# Substitutions in a nanobody modelled against a Thermoprotei nucleotidyltransferase

Target, a nucleotidyltransferase from Thermoprotei (possibly a single domain): MAQTKEILKKIKKIILKVADEYGVEIDRIILFGSRARGDFEEHSDWDLLVVVKGHMNVKRKRELWYEIYRRINLPLDLLIVSYDDFERNRESVGFIYRYAIAEGRII

Starting nanobody (VHH), numbered sequentially rather than by an antibody scheme: QVQLQESGGGLVQPGGSLRLSCAASGSISRIFFVGWYRQAPGKQREPVAISAKDGSTEYAEPVKGRFTISRDNAQNKVYLQMNSLKPEDTAVYYCWLLERGGFSTSWGQGTQVTVSS

This is the structural model for those sequences.
């Protein structure tokens, strides 16, 4: 509980720093999965959905993903979506949003 | 890019059952979200069911209790068991996944399900 909060603070700082280096503004970061539910095991993935503001092509999303992934030394399952995709394509990713809200939390 | 192909659609009477299958061209074990959408004539494509990597599932309210999604990571397949079918379930059903990392989505070509009295 307290250790989880400290880890999440470190994760958030890294994500924001990498985003700033790429000139990318973050809309929100959602923790979901077992670590959000509280039924995780020691080696469970940290499941994160990162929503970036503005339009971002797939190549830039992959570059951002890689930089975040390599700097966070944890078992990480990272998803990066643009705000436009998250909002405009709600029908295609709408279940992810409901899934993340139902069990997830914004960090 | 993973390619998806649906099968198992067809014509069925109200109250009947169908099982849809979706074959993926690559491994889906690392794909966090896989699922099914449907599109009825003249309507927008709408979500039906999703299977997360951790085994959890979510269903659209109109199909809850009647449809069951499952995935077989060993065979790279996703299934949709549809029971107690109603005329309003008539649609083209699309298999769908969120590419690893969340960068983009992949869609199958669709399979027609027709429920007629």
């Amino acid at each position: 509980m307290a250790q989880t909060k400290e880890i999440l603070k470190k994760i958030k700082k890294i994500i924001l720093k990498v985003a700033d280096e790429y000139g990318v503004e973050i809309d929100r970061i959602i923790l979901f999965g077992s670590r959000a539910r509280g039924d995780f095991e020691e080696h469970s993935d940290w499941d994160l959905l990162v929503v970036v503001k503005g339009h971002m092509n797939v190549k830039r999303k992959r570059e951002l993903w890689y930089e975040i992934y390599r700097r966070i030394n944890l078992p990480l399952d990272l998803l990066i979506v643009s705000y436009d995709d998250f909002e405009r394509n709600r029908e295609s990713v709408g279940f992810i949003y409901r899934y993340a809200i139902a069990e997830g939390r914004i960090i | 890019q993973v390619q998806l192909q649906e099968s198992g659609g067809g014509l069925v009477q109200p109250g009947g059952s169908l099982r849809l299958s979706c074959a993926a061209s690559g491994s889906i074990s690392r794909i966090f979200f896989v699922g099914w959408y449907r599109q009825a004539p003249g309507k927008q494509r709408e979500p039906v069911a999703i299977s997360a990597k951790d085994g959890s599932t979510e269903y659209a309210e109109p199909v809850k209790g009647r449809f069951t999604i499952s995935r077989d990571n060993a065979q790279n397949k996703v299934y949709l068991q549809m029971n107690s079918l109603k005329p309003e379930d008539t649609a083209v059903y699309y298999c769908w996944l969120l590419e690893r990392g969340g960068f983009s989505t992949s869609w199958g070509q669709g399979t027609q399900v027709t429920v007629s009295s």

All structures, and the effect of every sequence change, were inferred by computation rather than measured.

## Round 1: G102H and T105S

The G102H/T105S variant was built from the starting design and was predicted to be the weaker binder. In CDR3, G102 had grazed target K61 and strand residues L79 to V81, while T105 had no persistent partner. Histidine may have crowded the strand, but the variant could not be placed reliably enough to tell. The starting design remained the running best.

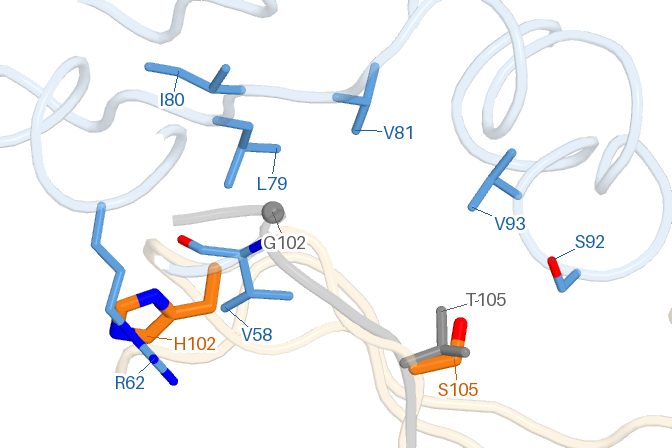
G102H and T105S overlaid on the earlier pose near target L79, I80, V81 and S92, with old side chains gray, new ones orange and target residues blue. Each close-up shows one of several predicted models, with close polar atoms joined by dashes; the text follows the consensus of the predictions, so the two can differ.

## Round 2: R100Y and F103D

For predicted binding, R100Y with F103D was very harmful, and the pair was discarded. Binder R100 had no stable contact, but F103 had packed against helical target residues K61, R62 and W65, with a backbone hydrogen bond to K61. Aspartate cannot supply that broad nonpolar surface, a plausible cause, although no dependable pose was obtained.

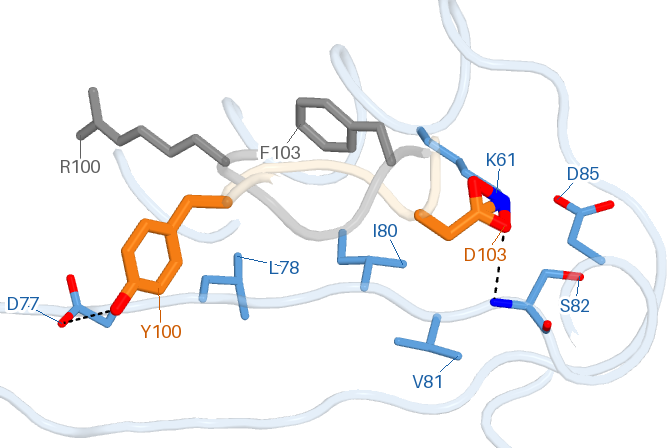
F103D and R100Y with target K61, D77, I80 and D85.

## Round 3: A52S, E99G and G101P

Introducing A52S, E99G and G101P decreased predicted affinity, and none was kept. In the binder, A52 had rested on target Y99, E99 had no regular partner, and G101 had formed a backbone-to-backbone hydrogen bond with target I80. Proline lacks an amide hydrogen and restricts the backbone, so it may have disturbed this pairing. The variant's pose was too uncertain to check.

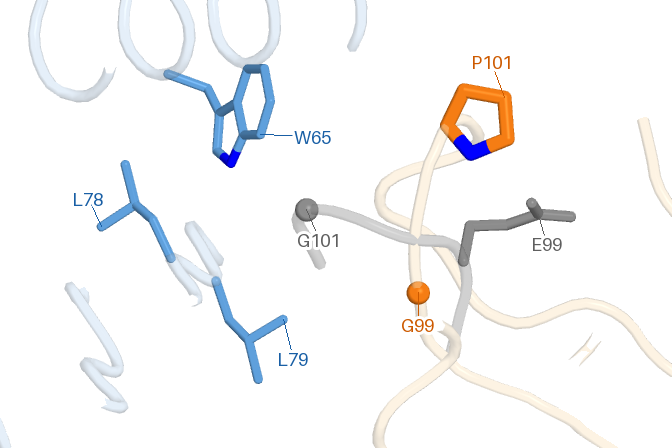
G101P and E99G overlaid on the earlier pose beside target W65, L78 and L79.

## Round 4: G101S

The G101S variant was modelled as a weaker binder than the running best and was dropped. Its placement was again unreliable, but this time the loss belonged to one substitution. Even a small side chain may have been incompatible with the space or backbone shape needed to pair with target I80.

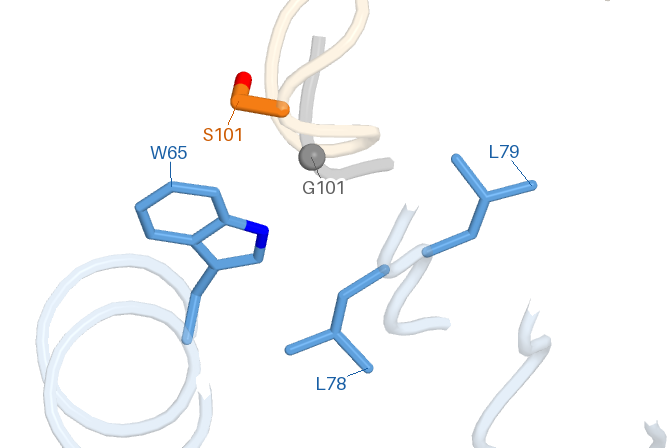
G101S beside target W65, L78 and L79.

## Round 5: S56G and T105D

For computed binding, S56G with T105D was beneficial, and this variant became the running best. In CDR2, G56 gave up serine's hydrogen bond to target Y99. In CDR3, D105 formed a salt bridge with target R90 and a hydrogen bond with target S92, where threonine had held nothing steadily. Binder R45 also gained packing and a salt bridge with target E91, and the binder's G102 backbone bonded to target R90. This polar network probably outweighed the lost bond, though neither substitution was tested alone.

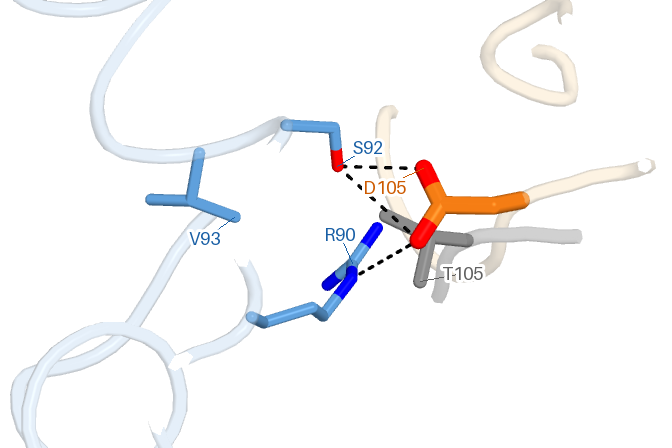
T105D with target R90, S92 and V93.

## Round 6: F32V, S104N and D105P

Introducing F32V, S104N and D105P sharply decreased predicted affinity, so they were set aside. In CDR1, V32 packed on target L79, whereas phenylalanine had packed on target F32 and D47. Binder position 104 merely traded a glancing contact with target R90 for one with R62. Proline removed both bonds made by D105, and binder R45 lost target E91. Dismantling that network was a likely contributor.

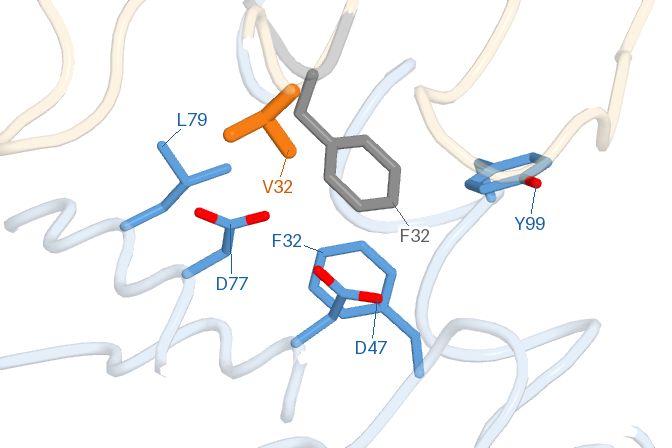
F32V with target F32, D47, D77 and L79.

## Round 7: G56Y, G102S and D105N

The G56Y/G102S/D105N variant was predicted to bind far more weakly than the running best and was not retained. Binder Y56 gained packing on target F95 and Y99, but S102 lacked glycine's backbone bond to target R90, and neutral N105 kept neither of aspartate's bonds. The pose shifted, and the binder's G101 and R45 lost their links to target I80 and E91, respectively. The added aromatic packing apparently could not compensate.

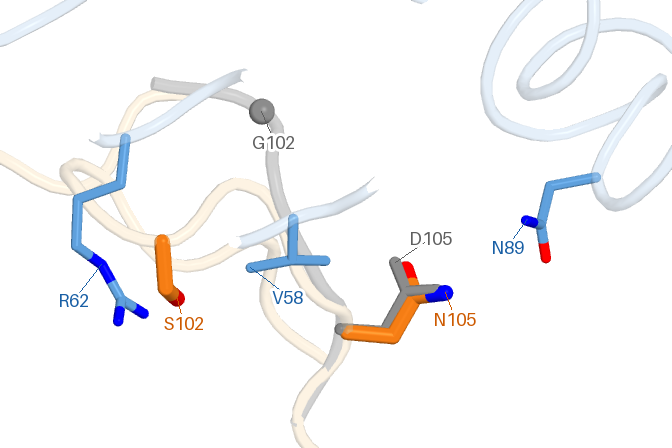
G102S and D105N near target V58, R62 and N89, with the old binder overlaid on the new pose.

## Round 8: I50V, L98F and S104P

For modelled binding, I50V with L98F and S104P was harmful, leaving the running best unchanged. Binder V50 still packed on target F95, F98 added target V81 to leucine's partners L79 and I96, and P104 lost a faint contact with target R90. The binder moved, gaining a salt bridge from its R30 to target D45 but losing the one from its R45 to target E91. The larger ring or the rigid proline may have forced the move.

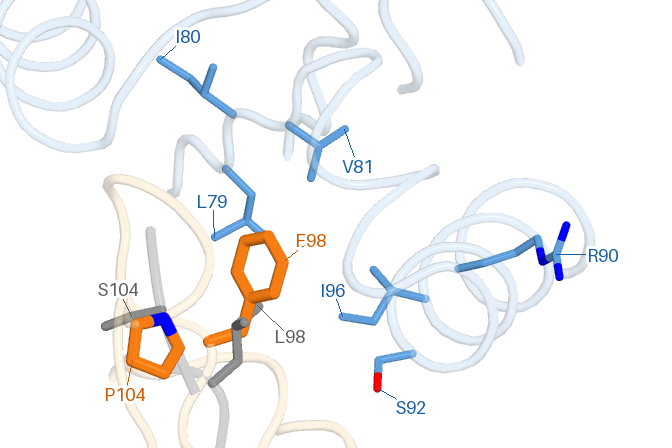
L98F and S104P with target L79, V81, R90 and I96.

## Round 9: K53V, D54Y and R100G

Introducing K53V, D54Y and R100G greatly decreased computed affinity, and all were rejected. In CDR2, K53 had formed salt bridges with target D45 and D77, and D54 with target R37, despite lying near acidic target D47 and E103. Binder R100 had only brushed target W65 and Y69. No trustworthy pose emerged, but removing two complementary charges was a reasonable explanation.

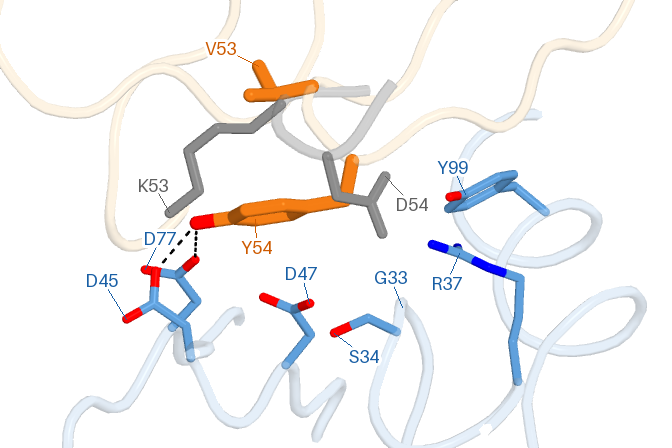
D54Y and K53V with target R37, D45, D47 and D77.

## Round 10: F33G and G56R

The F33G/G56R variant was predicted to be a much weaker binder and was abandoned. In CDR1, F33 had packed among target F32, L79, I96 and Y99, whereas glycine only grazed I96. Binder R56 packed on target Y99 and formed a salt bridge with target E103, but approached the like charge of target R37. The pose shifted, plausibly because the hydrophobic site had been emptied.

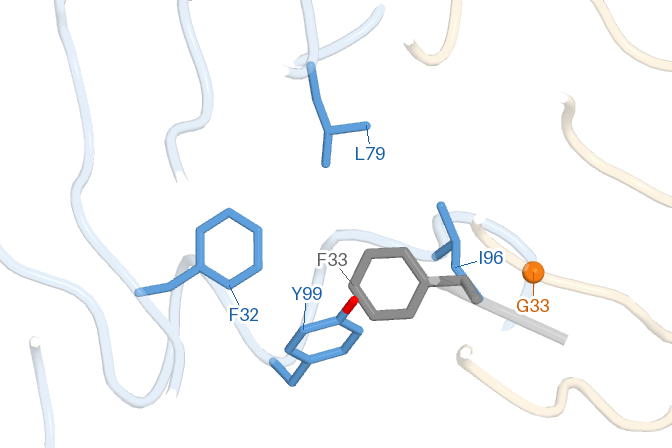
F33G with target F32, L79, I96 and Y99.

## Round 11: E58L

For predicted binding, E58L was beneficial, and the variant became the running best. This CDR2 glutamate had made only marginal contact with target F95 and Y99. Leucine packed on both and on target R98, although binder R45 stopped packing on target E91. A nonpolar side chain presumably suited this aromatic helix face better than a carboxylate, which is costly to bury.

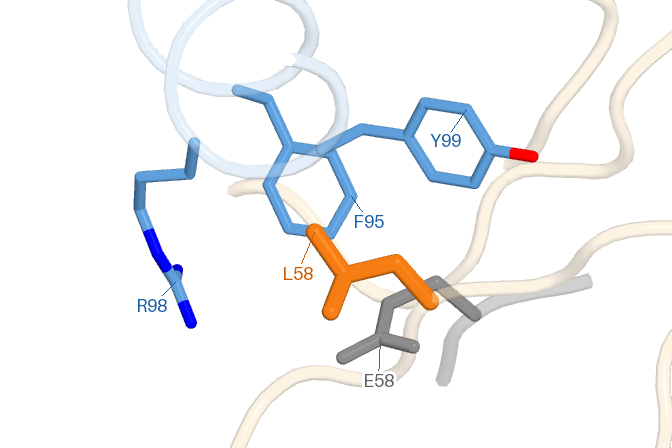
E58L with target F95, R98 and Y99.

## Round 12: F33L, G56W and R100Y

Introducing F33L, G56W and R100Y strongly decreased modelled affinity, and the running best stood. Binder F33 had occupied the hydrophobic site, G56 had skimmed target Y99, and R100 had by now settled against target W65. Leucine may have underfilled the site, or the new rings may have fitted poorly. Without a reliable pose, these possibilities could not be separated.

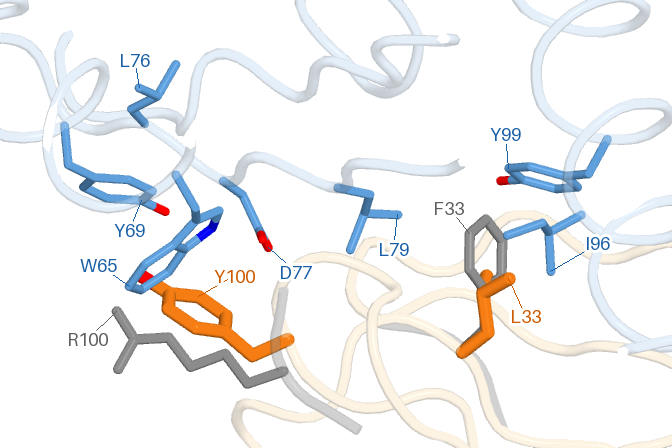
F33L and R100Y overlaid on the earlier pose near target W65, L79, I96 and Y99.

## Round 13: F103G and D105Q

The F103G/D105Q variant was computed to be far weaker than the running best and was discarded. Binder G103 lost phenylalanine's packing on target V58, K61, R62 and W65. Binder Q105 kept the hydrogen bond to target S92 but, being neutral, lost the salt bridge to target R90. The backbone pairing with target I80 also disappeared. New salt bridges from binder K53 and R100 to target D47 and D77, respectively, evidently did not offset these losses.

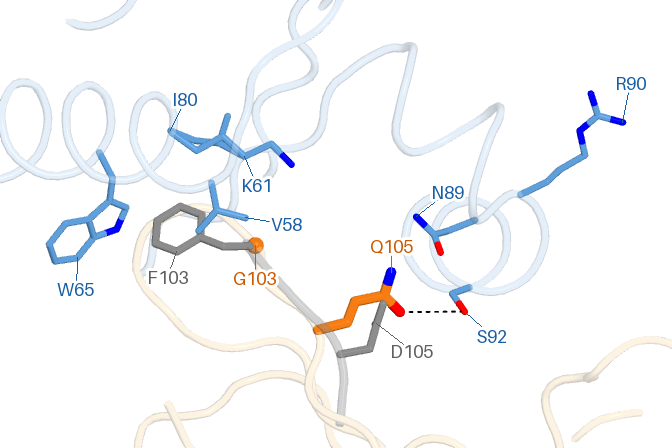
F103G and D105Q with target V58, K61, W65, R90 and S92.

## Round 14: K53G, Y59I and S104N

For expected binding, K53G with Y59I and S104N was harmful, and none was carried forward. Binder G53 forfeited the salt bridges to target D45 and D77, while positions 59 and 104 touched the target only lightly before and after. The missing lysine was the likeliest cause, although the binder also lost F33 packing on target L79 and the G101 bond to target I80.

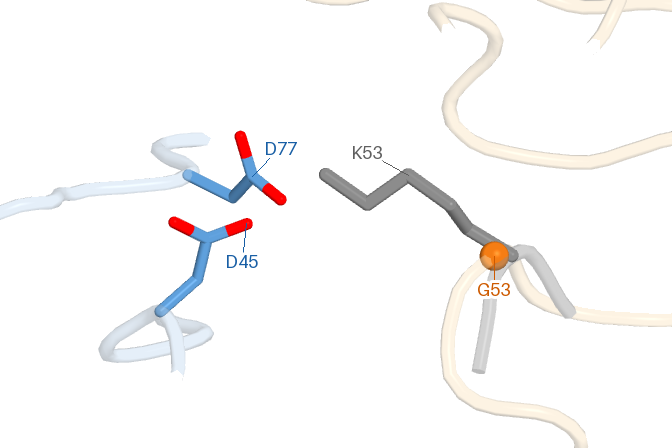
K53G with target D45 and D77.

## Round 15: G101T

Introducing G101T decreased predicted affinity, so glycine was retained. Binder T101 packed on target W65, but the backbone bond to target I80 was absent. Together with G101S, this suggested that pairing with the target strand was worth more than a side chain here.

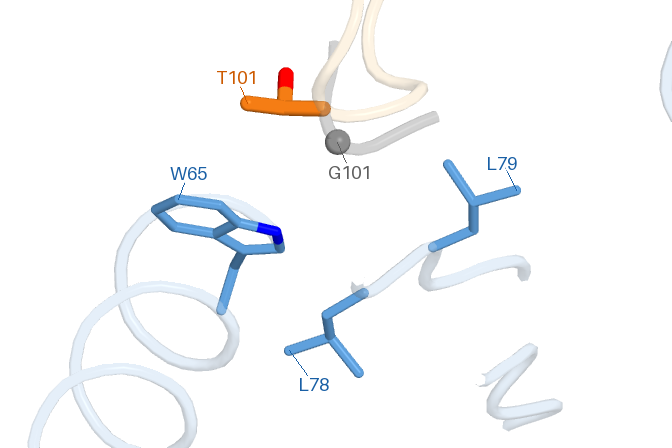
G101T beside target W65, L78 and L79.

## Round 16: S104G

The S104G variant was predicted to be neither appreciably stronger nor weaker than the running best, and was not adopted. Serine and glycine both only brushed target R90, suggesting that the hydroxyl contributed little.

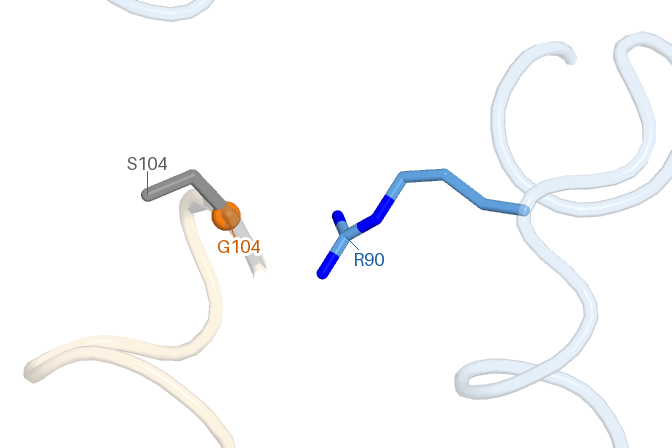
S104G beside target R90.

## Round 17: F32M, I50F and L58V

For computed binding, F32M with I50F and L58V was very harmful, and the set was dropped. Binder M32 kept its contact with target F32 and exchanged target D47 for D77 and L79. Binder F50 still packed on target F95, while the shorter V58 no longer reached target R98. The backbone bond to target I80 was lost too. These modest changes did not clearly explain so large a decline.

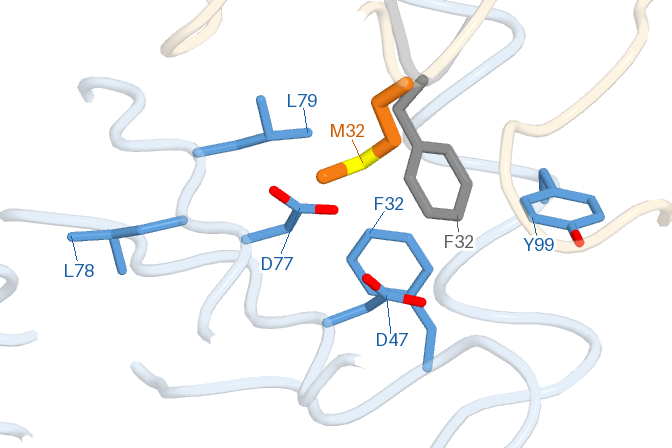
F32M with target F32, D47, D77 and L79.

## Round 18: I50M and A52R

Introducing I50M and A52R greatly decreased predicted affinity, and neither was kept. Binder M50 added target I96 to its contact with F95. Binder R52 kept alanine's contact with target Y99, reached target F32 and formed a salt bridge with target D47. However, binder F33 lost target L79, and binder G101 lost target I80. The longer side chains may have gained contacts by displacing more valuable ones.

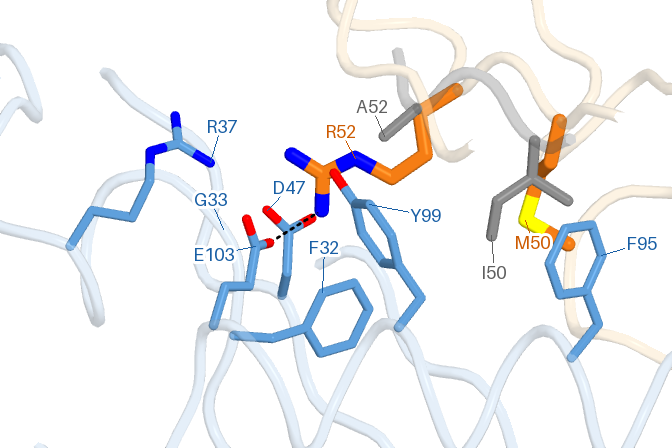
A52R and I50M with target F32, D47, F95 and Y99.

## Round 19: R30G, F32A and S104G

The R30G/F32A/S104G variant was predicted to be the stronger binder and became the running best. Binder position 30 had no lasting contact before or after. Binder A32 packed on target L79 instead of target F32 and D47, and the G104 backbone now hydrogen-bonded to target R90. Binder Y37 lost its bond to the backbone of target S92. Since S104G alone had changed little, the gain probably required one or both CDR1 substitutions. Smaller size alone was not an established explanation, as V32 had also packed on target L79 in an unfavorable combination.

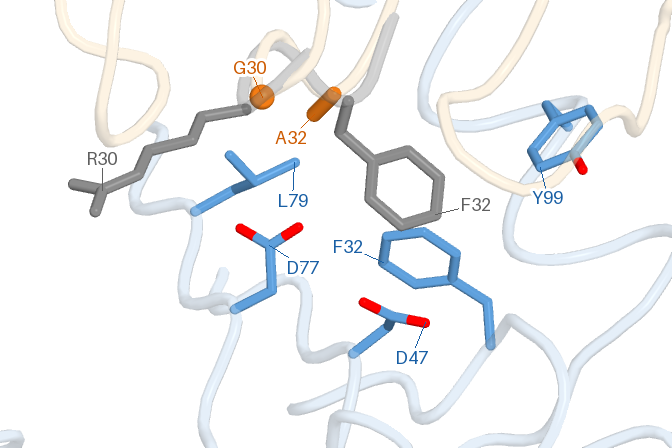
F32A and R30G with target F32, D47, D77 and L79.

## The final design

The best design overall carried R30G, F32A, S56G, E58L, S104G and T105D. Its interface was modelled with confidence, and it was predicted to bind far better than the starting nanobody.

Final sequence: QVQLQESGGGLVQPGGSLRLSCAASGSISGIAFVGWYRQAPGKQREPVAISAKDGGTLYAEPVKGRFTISRDNAQNKVYLQMNSLKPEDTAVYYCWLLERGGFGDSWGQGTQVTVSS

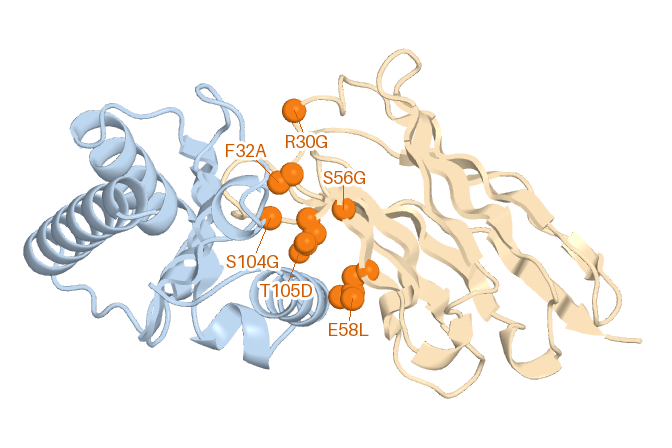
The final complex, with the target pale blue, the binder pale orange and side chains that differ from the start as orange spheres.

## What the predictions favored

The predictions favored hydrophobic packing flanked by matched charges. Binder F33 filled the site formed by target F32, L79, I96 and Y99, supported by binder W96 and L98. Binder I50, a small A52 and nonpolar L58 covered the helix face bearing target F95 and Y99, while aromatic binder F103 lay against target V58, K61, R62 and W65.

Among charges, the favored arrangement placed binder K53 against target D45 and D77, binder D54 against target R37, binder R45 against target E91, and binder D105 against target R90. In CDR3, glycine at 101 allowed backbone pairing with target I80, and glycines at 102 and 104 offered their backbones to target R90.

The clearest change to avoid was a side chain at binder position 101. Variants that replaced binder F33 or F103, removed the charge at 53 or 105, or added bulk at 50, 52 or 56 also fared worse in prediction, though each carried several substitutions. New contacts repeatedly failed to help when established ones were lost.